Researcher: The target is a bacterial Rrf2 family transcriptional regulator: MKISTKGRYGLRILADIALHQNGAPRLIREIAESQKLSQKYVSRIIIGLRKGGFLESIRGAHGGYRLARPASEINLLEVFEATEGKVCIIGCAECPKKCARADGCAARPVWKLLNENIKKTLAGITLEEAAKKASVSGGAHDYCI

The starting minibinder has 77 residues: SLEELFARLFANNGMDNLREELKESGYSYDDIQDMQDILFRAQDLLDDGEPISPELERRAMRAAPEVEAMRARRANQ

Folding the sequences together gives this model.
Amino acid sequence: MKISTKGRYGLRILADIALHQNGAPRLIREIAESQKLSQKYVSRIIIGLRKGGFLESIRGAHGGYRLARPASEINLLEVFEATEGKVCIIGCAECPKKCARADGCAARPVWKLLNENIKKTLAGITLEEAAKKASVSGGAHDYCI
Amino acid sequence: SLEELFARLFANNGMDNLREELKESGYSYDDIQDMQDILFRAQDLLDDGEPISPELERRAMRAAPEVEAMRARRANQ
């Protein structure tokens, strides 16, 4: 299983907005500058994040984007599934109907267990927690959190 | 192929600093915006297993070697 570029930046954009949730709604230009991305690409990712129910658009002179739900109530499994699709380390771990050998495969129970543990791990991490860890891990003393 | 070229460029998060690399190499703001959007959009489609339009493929195949050439020049300086 590999986390796509879209998935990584989707989480980074959400974390940026989460860290600024108590301030003015975030502008695309501000997110793009913080994440070192083009505004065109940020806009494209935001469309998907809005469809996933994570962001709301605020109209007006002081508008922008903010979380549609508190960051403490958003878990990384929902973020992952909105950007990557279902957690699936290998086809037979996700759905038994996909594998003709599912009933006799000695390895399938192992992959299924690992797949479920990945889902549990992601579901156990909130966006709030991830955003805090990201700012600390950066090691920077600047204020562009 | 586009896939092989992109696998090389995007390996190990190798494109995470692209905007700053282009900026330091003297690319204009508009060129940086376009190049990053083209490359990341093409990569997203590859990751999703979706077809890439001929126009996007042509633009990606122009931009990707330019990034490699820029990086090669910087490594020799």

Where do they meet?

Modeller: Mainly binder helices 2 and 3 cover a positively charged target site spanning Ser4 to Arg12 and Ala32 to Arg44. The structures and all shifts in binding come from computation, not experiment. Each design modifies the parent, the best so far, and its changes carry forward only if it does better.

Researcher: What happens to binding with serine in place of Asp16, glutamate in place of Gln33 and alanine in place of Asp44?

Modeller: It is predicted to become far weaker, with no reliable pose. In the parent, Asp16 pairs with target Arg8 and Arg12, Gln33 rests against target Ser38, and Asp44 hydrogen-bonds to target Tyr41. Disturbing any could matter.

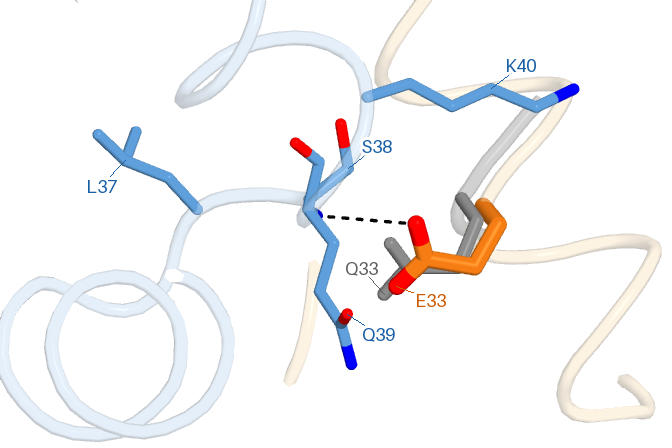
Glutamate (orange) in place of Gln33 (gray), near target Ser38 and Gln39 (blue). Throughout, dashed lines are the polar contacts of just the one model drawn; the description keeps to bonds found in a majority of the models.

Researcher: Is binding worse or better with phenylalanine in place of Asp37 and asparagine in place of Gln43?

Modeller: Better, by prediction, so this becomes the parent. Phe37 keeps the contact with target Lys40 and adds Tyr41, plausibly burying more nonpolar surface. Either residue at 43 only grazes target Thr5.

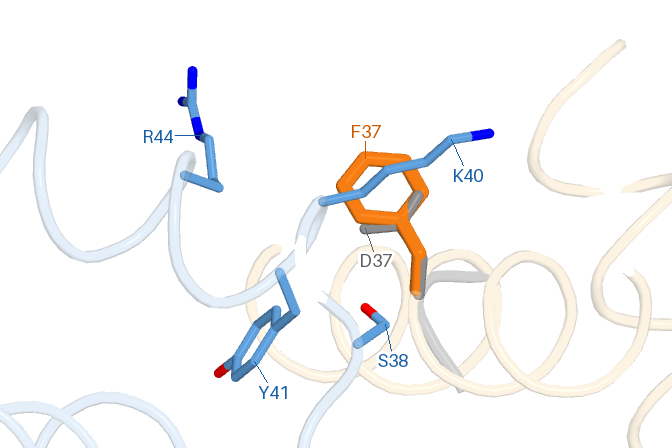
Phenylalanine in place of Asp37, near target Lys40 and Tyr41.

Researcher: Would methionine in place of Phe40 and glutamate in place of Asp47 leave binding unaffected?

Modeller: No, predicted binding drops. Met40 loses the ring's contact with target Thr5, and new hydrogen bonds to that threonine from binder Glu47 and Asn43 apparently cannot compensate.

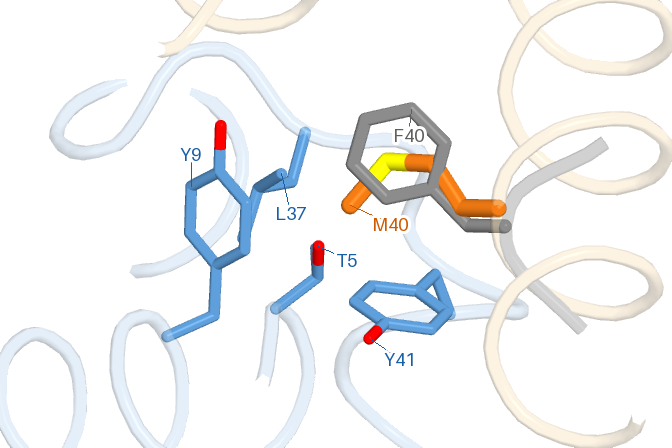
Methionine in place of Phe40, near target Thr5, Tyr9, Leu37 and Tyr41.

Researcher: What follows from glutamate in place of both Asp16 and Asp44?

Modeller: Much weaker predicted binding, and no dependable pose. The charges are conserved, so the extra length may misplace the carboxylates facing the target's arginines or Tyr41.

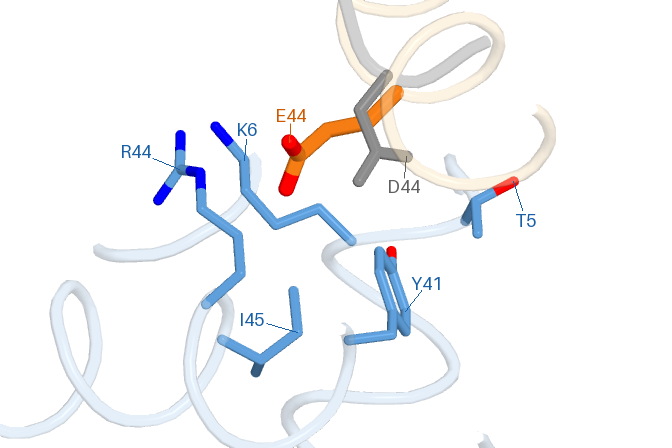
Glutamate in place of Asp44, near target Lys6 and Tyr41.

Researcher: Is it worse or better with histidine in place of Arg19 and glutamate in place of Asp44?

Modeller: Worse, as modelled. His19 gives up arginine's salt bridge to target Glu33, while Glu44 trades packing and a hydrogen bond with target Tyr41 for a salt bridge to Arg44. Either loss could be responsible.

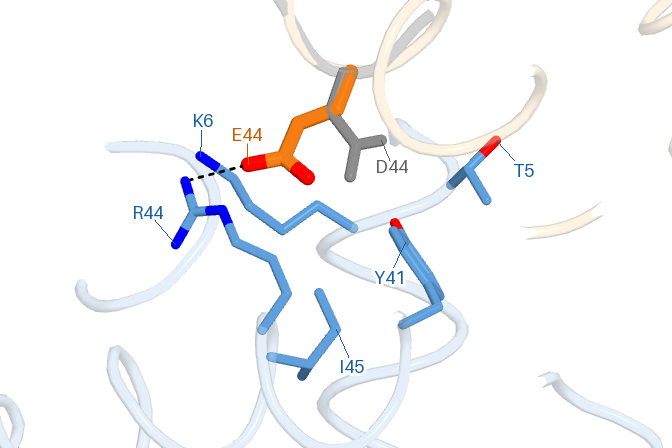
Glutamate in place of Asp44, near target Tyr41 and Arg44.

Researcher: Is binding unaffected by histidine in place of Arg19, methionine in place of Arg41 and glutamate in place of Asp47?

Modeller: No, predicted binding rises greatly, and all three carry forward. Met41 removes a positive charge beside target Arg44 and adds packing against Tyr41. Glu47 hydrogen-bonds to target Thr5, which aspartate hardly reaches. Together these gains may outweigh the lost bridge from position 19 to target Glu33.

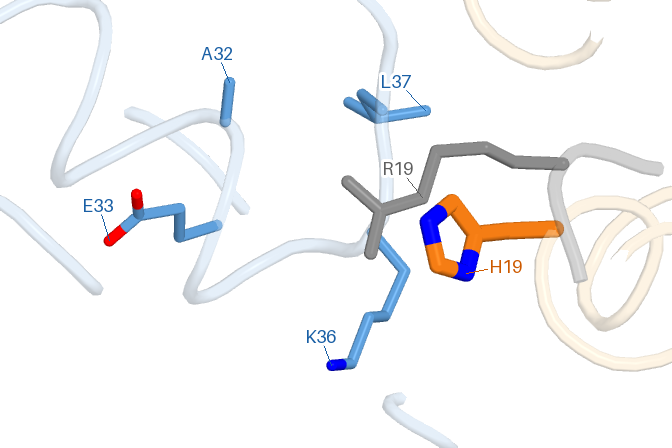
Histidine in place of Arg19, near target Glu33 and Lys36.

Researcher: What comes of methionine in place of both His19 and Phe40, with aspartate in place of Gln33?

Modeller: Computed binding weakens. Asp33 adds hydrogen bonds to target Ser38, and Met19 shifts from target Lys36 to Leu37, which position 40 stops touching. Losing the aromatic ring may be the cost.

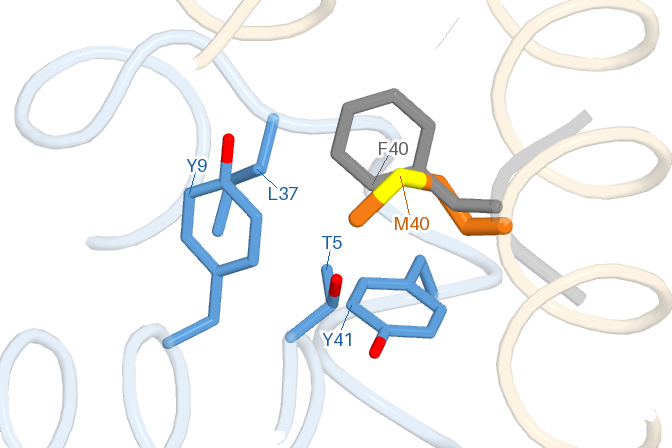
Methionine in place of Phe40, near target Tyr9 and Leu37.

Researcher: Is binding worse or better with aspartate in place of Gln33, methionine in place of Phe40 and arginine in place of Met41?

Modeller: Far worse, in the prediction. Arg41 no longer reaches target Tyr41 and probably repels target Arg44. Binder Asp16 also loses its bridge to target Arg8.

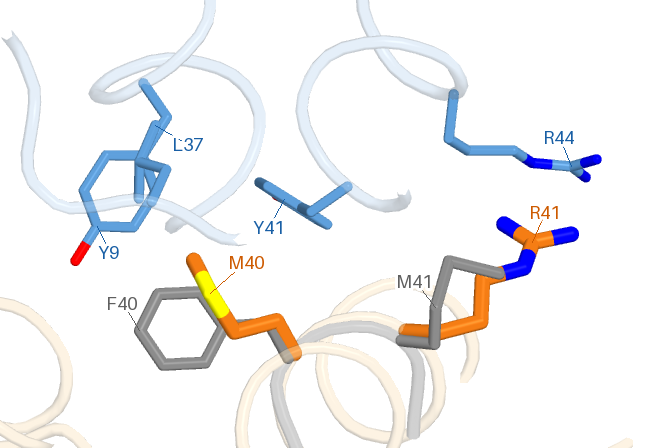
Methionine and arginine in place of Phe40 and Met41, near target Tyr41 and Arg44.

Researcher: Would glutamine in place of Glu20 and methionine in place of Asp44 leave binding as it is?

Modeller: No, it is expected to fall sharply, and the binder's placement becomes uncertain. Two acids disappear: one pairing with target Lys36, the other hydrogen-bonding to target Tyr41. This basic site may need one or both.

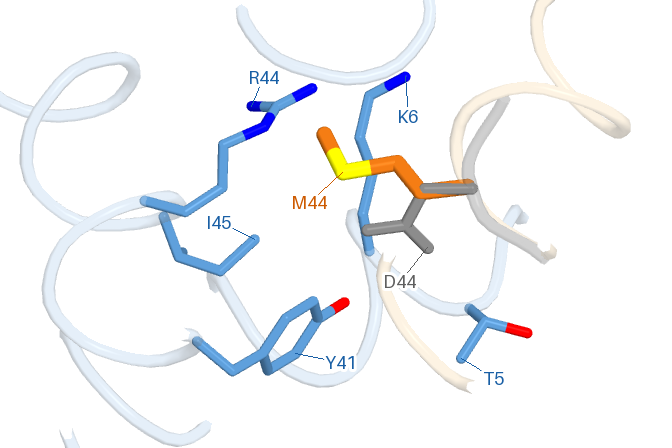
Methionine in place of Asp44, overlaid on the parent's pose near target Lys6 and Tyr41.

Researcher: What is the effect of tryptophan in place of Asp44 and tyrosine in place of Glu47?

Modeller: Predicted binding becomes much weaker, without a trustworthy pose. Bulky rings probably fit poorly where the acids hydrogen-bond to target Tyr41 and Thr5.

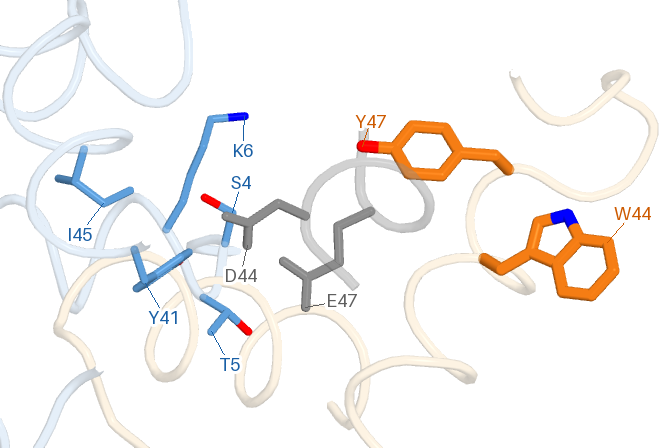
Tryptophan and tyrosine in place of Asp44 and Glu47, overlaid on the parent's pose near target Thr5 and Tyr41.

Researcher: Is it worse or better with lysine in place of Asn17 and asparagine in place of Phe37?

Modeller: Much worse, as computed. Position 17 has no lasting target contact either way, so the likelier cause is Asn37 losing the ring's packing against target Tyr41.

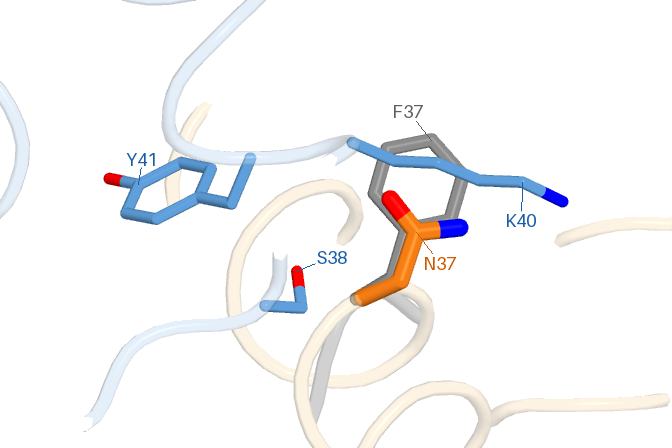
Asparagine in place of Phe37, near target Lys40 and Tyr41.

Researcher: Is it true that leucine in place of Phe40 and phenylalanine in place of Met41 leave binding unaffected?

Modeller: Yes, predicted binding is essentially unchanged, and the parent stays. Position 40 loses target Leu37 and position 41 loses target Tyr41, but both remain hydrophobic and packed against their other neighbours, which may suffice.

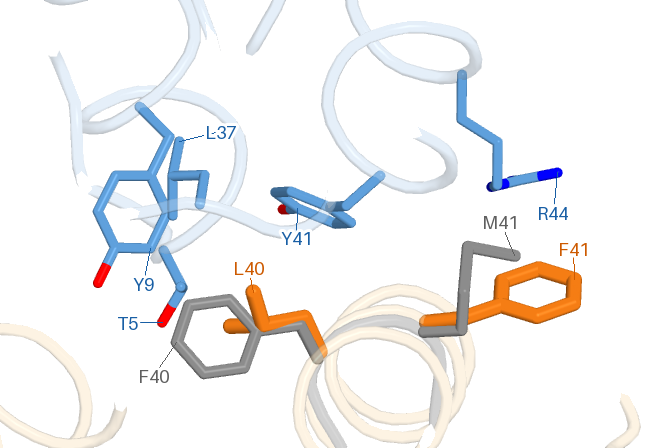
Leucine and phenylalanine in place of Phe40 and Met41, near target Tyr9, Tyr41 and Arg44.

Researcher: What happens with valine in place of Asn17, aspartate in place of Phe37 and glutamate in place of Met41?

Modeller: Modelled binding weakens greatly. Val17 makes no stable contact, neither acid packs against target Tyr41, and Glu41 only brushes target Arg44. Complementary charge seems a poor substitute for nonpolar packing here.

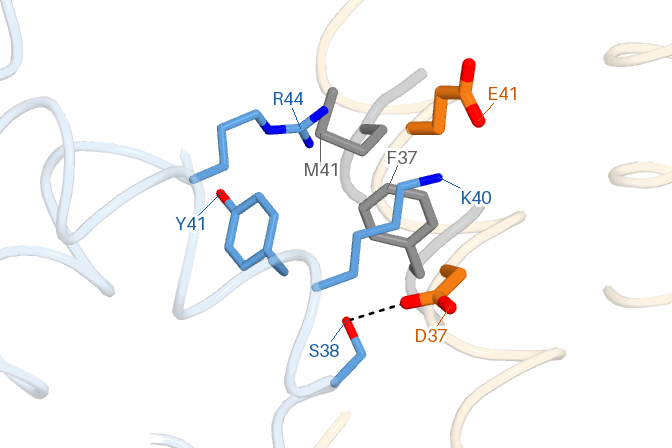
Aspartate and glutamate in place of Phe37 and Met41, near target Lys40, Tyr41 and Arg44.

Researcher: Is binding worse or better with glutamate in place of Asp16 and arginine in place of Phe37?

Modeller: Far worse, by prediction. Glu16 keeps both salt bridges but loses the hydrogen bond to target Tyr9. Arg37 loses target Tyr41 and brings positive charge beside Lys40. Both changes may contribute.

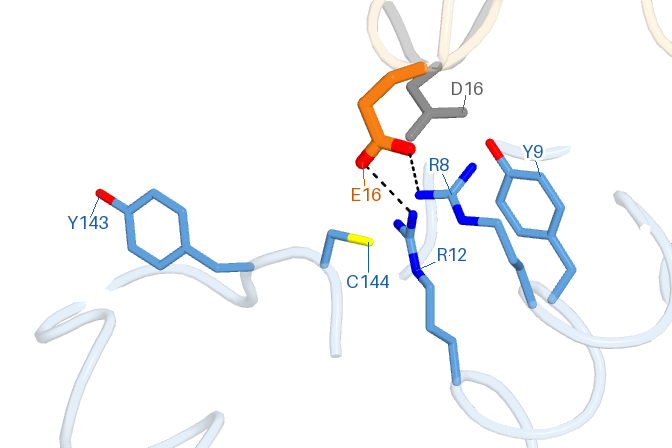
Glutamate in place of Asp16, near target Arg8, Tyr9 and Arg12.

Researcher: Would alanine in place of Gly14 and isoleucine in place of Met15 leave binding unaffected?

Modeller: No, predicted binding rises, and both are kept. The contacts explain little: position 14 has no steady partner, and position 15 merely skims target Thr5 and Arg8 instead of Tyr9. Alanine may stabilize helix 2, whose Asp16 now packs against target Tyr9.

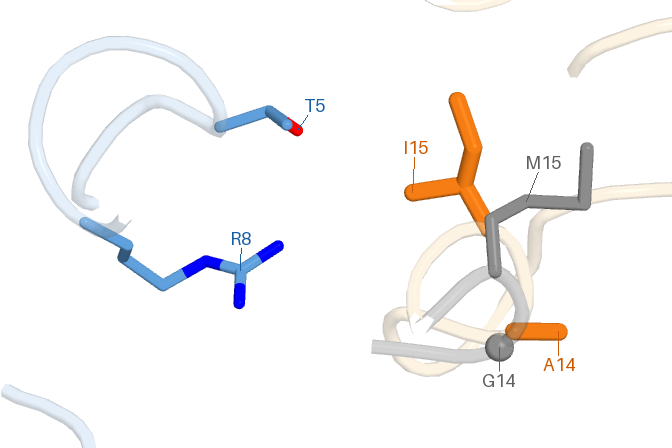
Alanine and isoleucine in place of Gly14 and Met15, near target Thr5 and Arg8.

Researcher: What results from phenylalanine in place of Tyr29, glutamate in place of Phe40 and aspartate in place of Glu47?

Modeller: Far weaker predicted binding, with no convincing pose. Phe29 lacks the hydroxyl for bonding to target Gln39, Glu40 would put charge in a hydrophobic patch, and Asp47 may fall short of target Thr5.

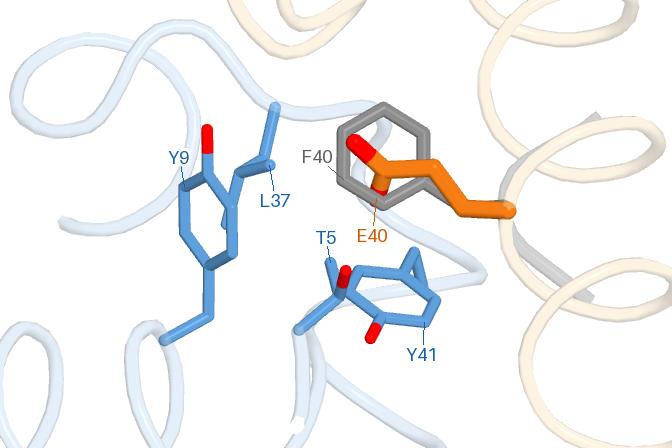
Glutamate in place of Phe40, overlaid on the parent's pose near target Tyr9, Leu37 and Tyr41.

Researcher: Which design is best overall?

Modeller: The one carrying Ala14, Ile15, His19, Phe37, Met41, Asn43 and Glu47, predicted to bind far better than the start: SLEELFARLFANNAIDNLHEELKESGYSYDDIQDMQFILFMANDLLEDGEPISPELERRAMRAAPEVEAMRARRANQ

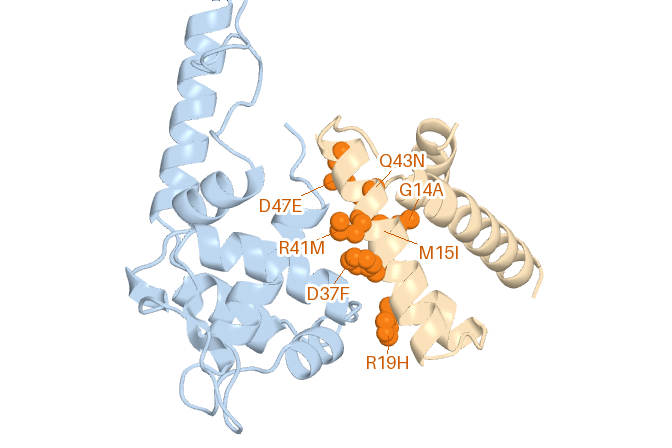
The final complex, with the target pale blue, the binder pale orange and changed side chains as orange spheres.

Researcher: What does this target want from a binder?

Modeller: The predictions favor a hydrophobic cluster around target Tyr41, made by binder Phe37, Phe40 and Met41, with Leu40 and Phe41 tolerated together. Around it they favor acids of suitable length: Asp16 for target Arg8 and Tyr9, Asp44 for target Tyr41, and Glu47 for target Thr5. Binder Tyr29, Gln33, Gln36 and Asn43 add hydrogen bonds, and Asp48 pairs with target Lys6. Ala14 with Ile15 seems to help indirectly.

The changes come in groups, so individual preferences are inferences. Still, the predictions argue against polar or charged residues in the cluster, methionine at 40, and lengthening or neutralizing the aspartates at 16 and 44.